Minibinder mutations against a Planctomycetaceae BPL/LPL domain

A loop tyrosine, with a phenylalanine beside it and arginines nearby, marked this site on the BPL/LPL catalytic domain-containing protein of a Planctomycetaceae bacterium. The 67-residue minibinder met it with two helices. Nothing was measured in the lab: every structure and outcome was a computed prediction.

Target: MNRLLLLTDTSGNGAWNMAVDEWLLQTAGDRASPVLRFYRWTEPTLSLGYFQHHADRAQHVSSQNCPFVRRASGGGAIIHDQELTYSLTLPLNDRFSSSALDYYYDLHRSLVEALQEWSITATLVDTDQREDAAFLCFQRRAAGDVTIAGAKIAGSAQRRSAGSILQHGSVLLATSRAAPELPGIKQATGCTVKHDDLLCCWQARLLSHWNLTAHNLQINSHDLTTIKRLADRRFAADTWNRRR

Starting binder, the initial lead: DDDDDDEELDKLEELYNFIDNLQNKVRIQMYKKVKNPPEWRELRRIHNKLFDIKNIIFDILIDAEEE

A model of the two together, with the target as the first chain:
Amino acid sequence: MNRLLLLTDTSGNGAWNMAVDEWLLQTAGDRASPVLRFYRWTEPTLSLGYFQHHADRAQHVSSQNCPFVRRASGGGAIIHDQELTYSLTLPLNDRFSSSALDYYYDLHRSLVEALQEWSITATLVDTDQREDAAFLCFQRRAAGDVTIAGAKIAGSAQRRSAGSILQHGSVLLATSRAAPELPGIKQATGCTVKHDDLLCCWQARLLSHWNLTAHNLQINSHDLTTIKRLADRRFAADTWNRRR
Amino acid sequence: DDDDDDEELDKLEELYNFIDNLQNKVRIQMYKKVKNPPEWRELRRIHNKLFDIKNIIFDILIDAEEE
């Protein structure tokens, strides 16, 4: 039986959220099944791409009061607030496509299809629009980003480690007060798309597309201890967050 | 010495960004086509190799900076 493991955890701070994704990536080979995770943030939070300099956050005034975390993935900064946040981790093996491109496309195309349930027309970027390295990820454009009426509402980053892949990203549901210049689905369409409704619709489409059966991932106390150590020693540490 | 190490890391980051840009250009070509036409096979191969190279560079950078 081909399984998709589901993890919908409670709200976490930035260090916790990045530690769970890293733990899922580091242990994906042992599970041999993909894990689809949807998660929330305890407060509006700035995530920096791995290569960004932390001092550059000073140029984004509206988010200065947000706590920040550095991601173990590339790309621009993200203000996590009024959004649906996800990650997918899986081993690259014969049972699943070995192509990172397929997962990037599948996740974003399935999101475009899910939004049709609200009569929302979204498209994937298919032109070269990488003219600027804007500080905010959602002011950048990469091929395959999800747009509505020219506004980027979803983007993702990928990383591979030890024969496994992580893809994580955000879907902007509405404008955050910490990033007032970024429209979400509400601003782009006038339609309120609720977090849990989009989650369920998108999840169902992915299960159908991949022909997988959903099972809940259980995290035991030993795993929780490992995740907490990752959070404390890496993602909460200044040596990681301020390394650039 | 320390300056040489920093310069070496900067050059690896520059290479990472160059490869990332090449990945993006490949995706543009693929997304302009019907999903899974014959030419997608070769573009997918190229994209996979670029992804591999990019992640090797990323792993080197992470390991060097955690040292």

Mutated residues are always the binder's, and their contact partners the target's. Both chains had a Phe51.

1. The first variant put histidine in place of both Asn17 and Ile28 on helix 1, and aspartate in place of Asn48 and tyrosine in place of Asp52 on helix 2. Asn17 had no steady partner, Ile28 lay against Asp126 through Asp128, Asn48 hydrogen-bonded to Ser99, and Asp52 paired with Arg160. Predicted binding improved, and this became the current lead. His17 reached target Phe51, Tyr52 lay against Arg160, Asp48 kept its bond, and His28 only grazed Asp128. Extra ring packing may have helped, though no mutation was isolated.

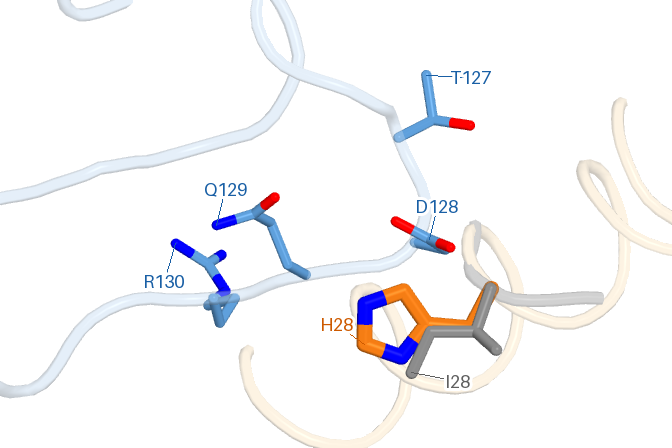
Histidine in place of Ile28 near target Thr127 to Arg130, with the old side chain gray, the new orange and the target blue. Throughout, dashed lines are the polar contacts of just the one model drawn; the text goes by what most predictions agree on, which may be fewer bonds.

2. Glycine went in place of the unengaged Asn24, methionine in place of binder Phe51, and leucine in place of Tyr52. The phenylalanine had sat against Ala100 and Gln158 through Arg160, the tyrosine against Arg160. The modelled grip was far looser. Met51 lost both arginines and Leu52 hardly reached Arg160, suggesting that flexible aliphatic chains covered this strand poorly.

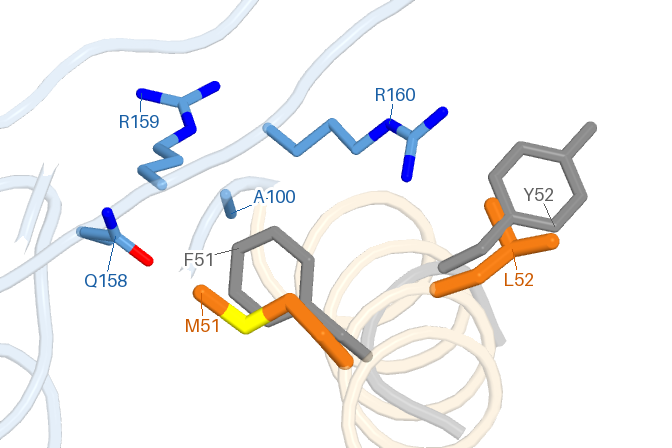
Methionine in place of binder Phe51 and leucine in place of Tyr52, by target Ala100 and Gln158 to Arg160.

3. This variant had threonine in place of the unengaged Arg27, glutamate in place of Tyr31, which touched Asp126 and Thr127, and aspartate in place of binder Phe51 at the strand. Together they reduced predicted binding. Glu31 barely met the acidic loop. Asp51 formed a salt bridge with Arg160, which apparently could not replace the ring's packing.

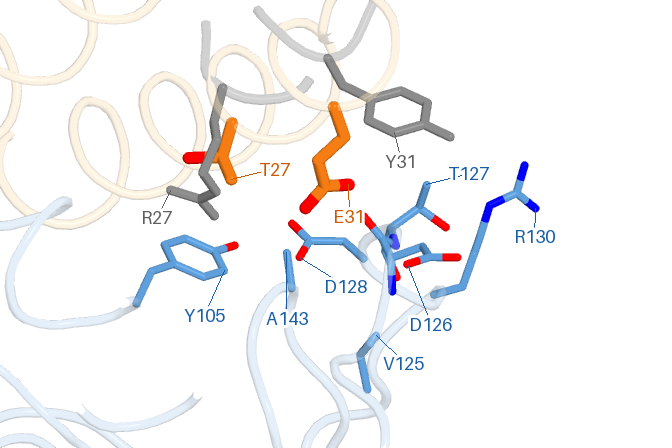
Glutamate in place of Tyr31 and threonine in place of Arg27, near target Tyr105 and Asp126 to Asp128.

4. Histidine was tried in place of Asn24, valine in place of Phe58, and threonine in place of Ile62. Phe58 had touched target Tyr50, Phe51, Ala72, Ser73 and Arg159; Ile62 had touched Tyr50 and Trp240. Versus the current lead, this was predicted to be about as good a binder, and it was not kept. Val58 lost Ala72 and Ser73, but new hydrogen bonds, His24 to Asp128 and Thr62 to Tyr50, may have compensated.

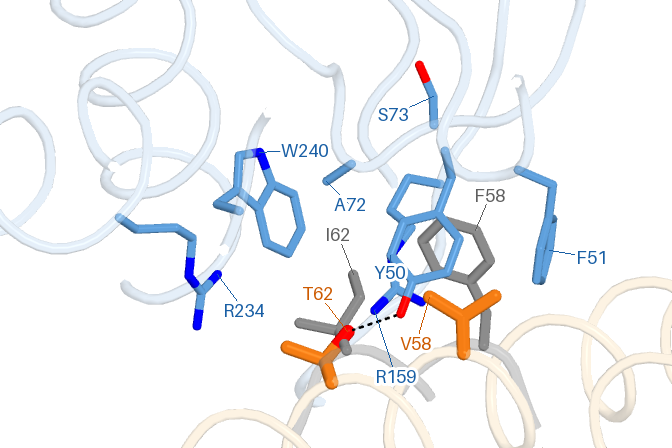
Valine in place of Phe58 and threonine in place of Ile62, around target Tyr50, Phe51 and Trp240.

5. Next came arginine in place of Tyr16, phenylalanine in place of Tyr31, glutamine in place of Phe58, and leucine in place of Ile62. Tyr16 had rested on target Phe51, Tyr31 had bonded to Asp126, and the others adjoined Tyr50. The model suggested far lower affinity. It could not place the binder reliably, so there were no contacts to read. Polar side chains at 16 and 58 plausibly suited the aromatic loop badly.

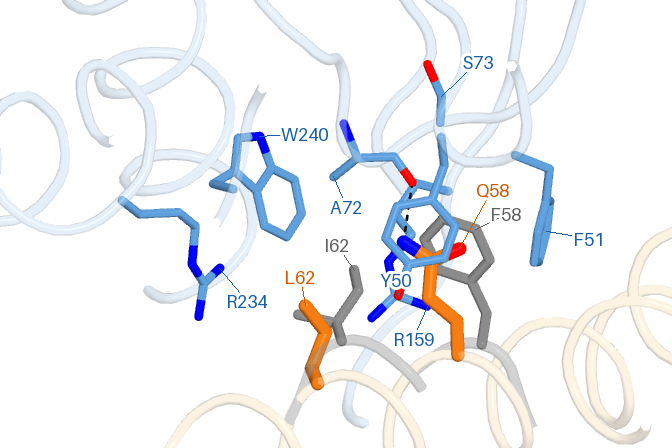
Glutamine in place of Phe58 and leucine in place of Ile62, with target Tyr50, Phe51 and Arg159.

6. Alanine went in place of Asn24, proline in place of Asp48, which bonded to Ser99, and lysine in place of Asp59, which engaged Arg159 and Ser161. The computed binding weakened. The binder shifted, Pro48 left Ser99, and Lys59 found no stable partner. Proline may have strained helix 2, and lysine brought positive charge where an acid had paired with arginine.

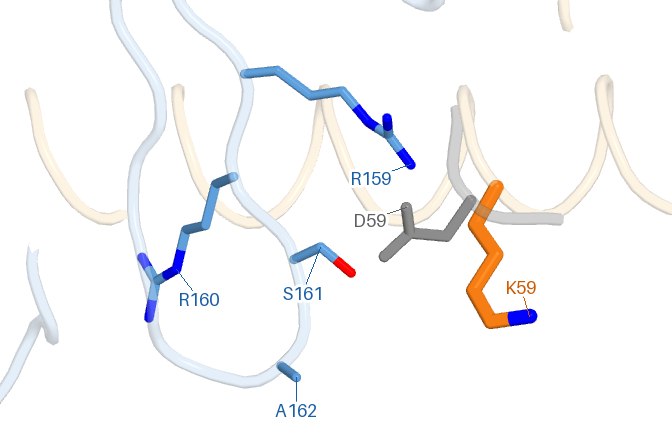
Lysine in place of Asp59, beside target Arg159 to Ala162.

7. This variant carried phenylalanine in place of both Tyr16 and Arg27, serine in place of Asn55, and valine in place of Ile62. Tyr16 had touched target Phe51, Arg27 nothing consistently, Asn55 Arg159 and Arg160, and Ile62 Tyr50 and Trp240. Its predicted grip was about the same, so the current lead stayed. Phe16 and Val62 kept the old partners. Phe27 gained packing around Leu101 and Tyr105, perhaps offsetting the backbone hydrogen bond lost at 55.

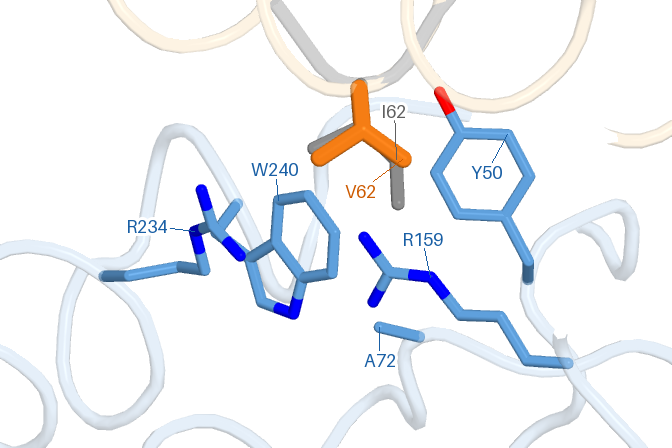
Valine in place of Ile62, near target Tyr50 and Trp240.

8. Asparagine went in place of Asp48 at Ser99, tyrosine in place of Phe58 by Ala72 and Ser73, and valine in place of Glu65, which bonded to Tyr50 and paired with Arg243 and Arg244. In the model, these sharply reduced binding. Tyr58 bonded to the Ala72 backbone but lost Ser73, while Val65 kept only packing on Arg243. A poorly accommodated hydroxyl or the lost reach at 65 could have been responsible.

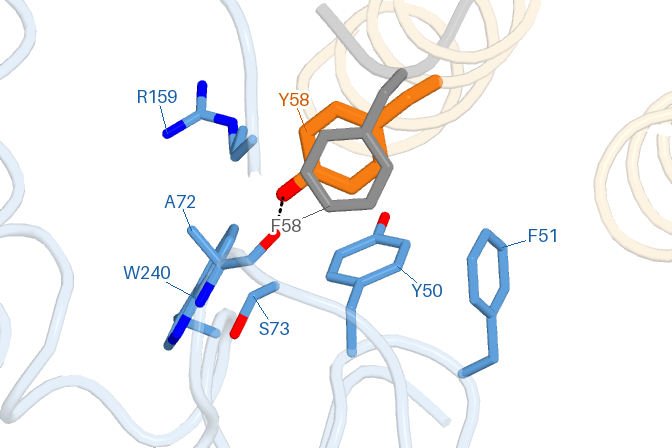
Tyrosine in place of Phe58, among target Tyr50, Phe51, Ala72 and Ser73.

9. Helix 2 received asparagine in place of Arg44, histidine in place of Leu61, and phenylalanine in place of Glu65. Arg44 had engaged Ser99 and Asp102, Leu61 target Tyr50 and Phe51, and Glu65 Tyr50, Trp240, Arg243 and Arg244. This was probably the stronger binder, by prediction, and became the current lead. Asn44 kept Ser99, His61 added a hydrogen bond to Tyr50, and Phe65 spread across the glutamate's partners and Arg70. Together these apparently outweighed the lost salt bridges.

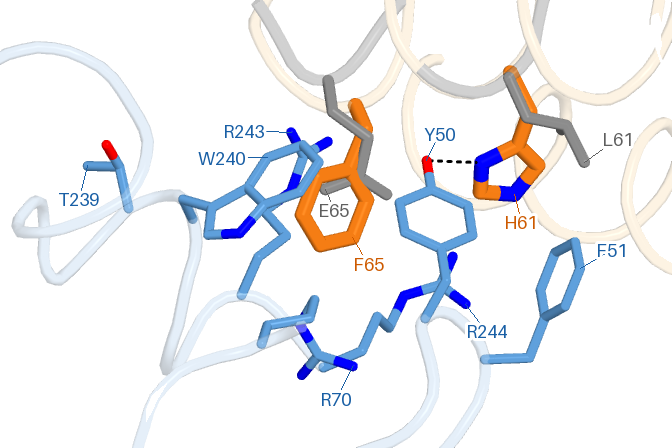
Phenylalanine in place of Glu65 and histidine in place of Leu61, by target Tyr50, Arg70, Trp240 and Arg243.

10. Glutamine went in place of the unengaged Lys25, histidine in place of Arg27, now touching Leu101, and alanine in place of Tyr52, on Arg160. The model left affinity about where it was, and the variant was set aside. His27 added Ala143 and a hydrogen bond to Tyr105, while Ala52 only brushed Arg160. Either gain and loss cancelled, or neither mattered much.

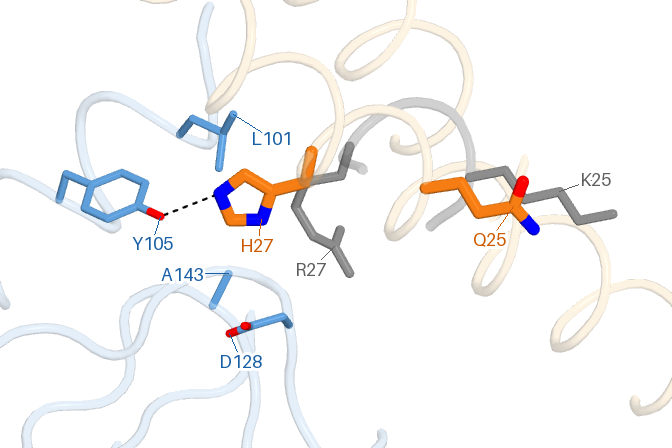
Histidine in place of Arg27 and glutamine in place of Lys25, near target Leu101, Tyr105 and Ala143.

11. Methionine went in place of His61 and glutamate in place of Phe65, both at Tyr50, with isoleucine in place of Ala64 and glutamine in place of Glu67, which both skimmed Arg243. Predicted binding was essentially unchanged, and the current lead stood. Met61 retained the aromatic loop, Glu65 regained its bonds to Tyr50 and Arg244, and the other two made no lasting contact. Neither ring, then, seemed indispensable.

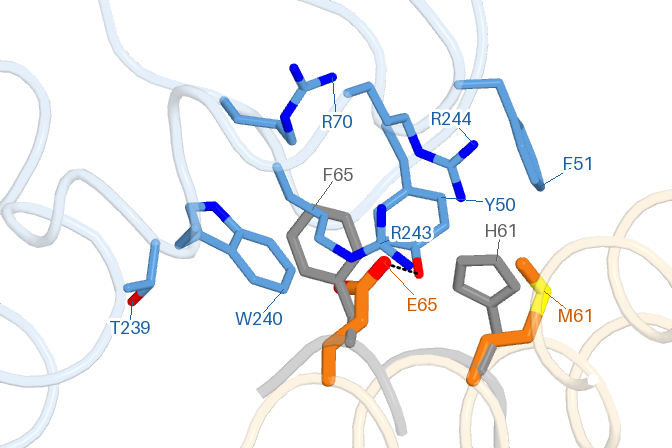
Glutamate in place of Phe65 and methionine in place of His61, by target Tyr50, Arg243 and Arg244.

12. This variant put methionine in place of Phe58 and alanine in place of His61, both on the aromatic loop, and valine in place of Ala64, near Arg243. Its computed grip was looser. Met58 lost Ala72, Ala61 lost the side-chain bond to Tyr50, and Val64 found no partner. Binder His17 also left target Phe51, so thinner coverage of that loop was a likely cause.

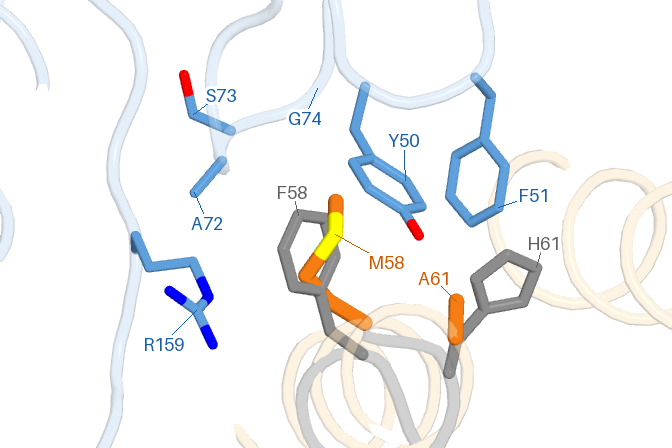
Methionine in place of Phe58 and alanine in place of His61, against target Tyr50, Phe51 and Ala72 to Gly74.

13. Leucine went in place of His47, tryptophan in place of binder Phe51, glutamine in place of Tyr52, and phenylalanine in place of His61. These had touched, respectively, Leu101, the surface from Ala100 to Ile165, Arg160, and the aromatic loop. The mutations greatly reduced predicted binding. The binder moved: Trp51 lost Ala100 and Ile165, Leu47 scarcely met Leu101, and Gln52 disengaged. The larger ring may not have fitted.

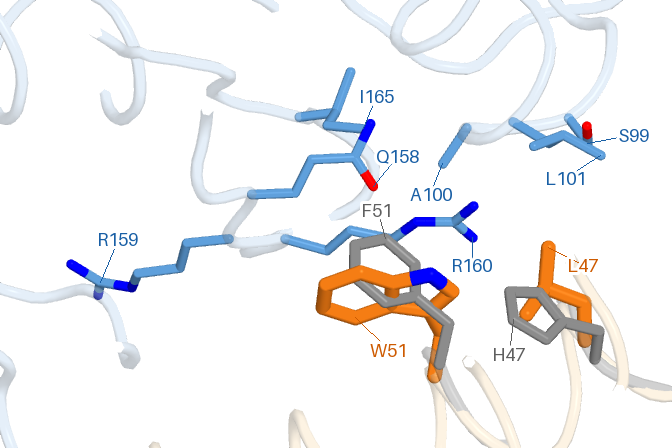
Tryptophan in place of binder Phe51 and leucine in place of His47, near target Ala100, Leu101, Arg160 and Ile165.

14. Arginine went in place of the unengaged Asn24, histidine in place of Arg27 at Leu101, and glycine in place of both Tyr31, on Thr127 and Ala143, and Asn55, on Arg159 and Arg160. The prediction made this the likely stronger binder, and it became the current lead. Arg24 paired with Glu131, His27 again bonded to Tyr105, and binder His28 reached the Thr127 backbone, while the glycines barely made contact. His27 had brought no net gain in variant 10, so the salt bridge or the room freed by glycine may have contributed.

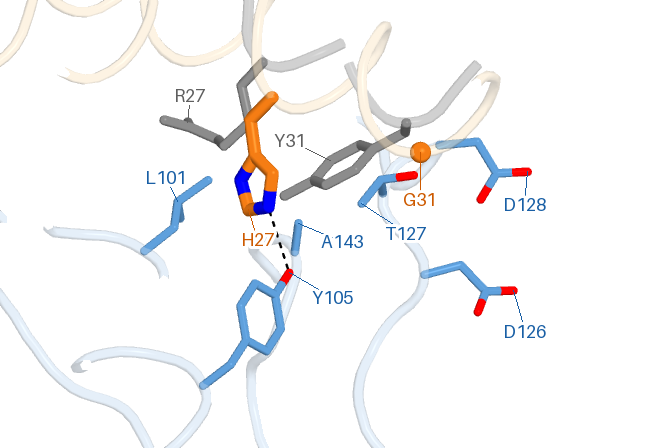
Histidine in place of Arg27 and glycine in place of Tyr31, near target Leu101, Tyr105, Thr127 and Ala143.

15. Proline went in place of Glu13, methionine in place of both Tyr16 and Phe58, and leucine in place of Ile62. All had touched the aromatic loop, and Glu13 also paired with Arg244. The model suggested lower affinity. Pro13 lost that salt bridge, Met16 kept target Phe51, Met58 lost Ala72 and Arg159, and Leu62 left Tyr50. Eroded packing, perhaps with proline disturbing helix 1, was the probable reason.

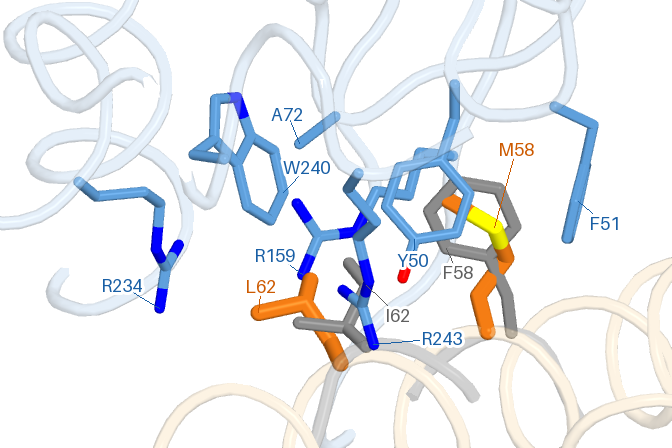
Methionine in place of Phe58 and leucine in place of Ile62, with target Tyr50, Phe51, Arg159 and Trp240.

The best design was variant 14, which also carried the mutations of variants 1 and 9. It was predicted to bind far better than the start, with a confidently modelled interface.

Final binder: DDDDDDEELDKLEELYHFIDNLQRKVHHQMGKKVKNPPEWRELNRIHDKLFYIKGIIFDIHIDAFEE

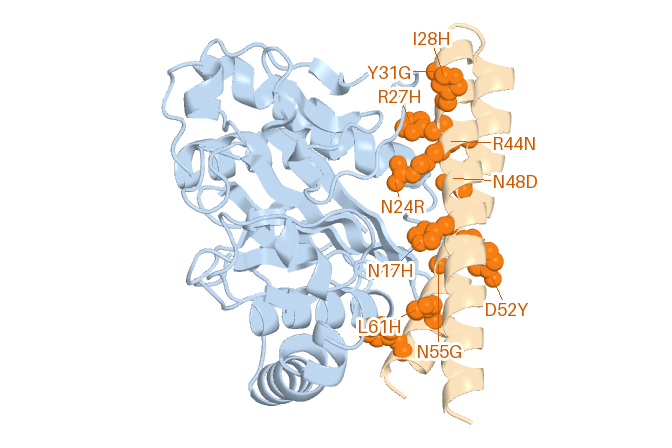
The final complex, target pale blue and binder pale orange, with side chains that differ from the start as orange spheres.

Mutations always came in groups, so single preferences remained inferences. The predictions favored phenylalanine at binder position 51, against target Ala100, Gln158 through Arg160 and Ile165; every variant replacing it fared worse. They also favored covering target Tyr50 and Phe51 with rings at binder 16, 17 and 58, histidine or methionine at 61, and a beta-branched residue at 62. Valine was tolerated once at 58, and position 65 accepted phenylalanine or glutamate. Around the edges, the best design paired binder Asp59 with target Arg159, Arg24 with Glu131, and His27 with Tyr105. The predictions argued against helical prolines, lysine at 59, leucine at 62, and methionine, glutamine or tyrosine at 58.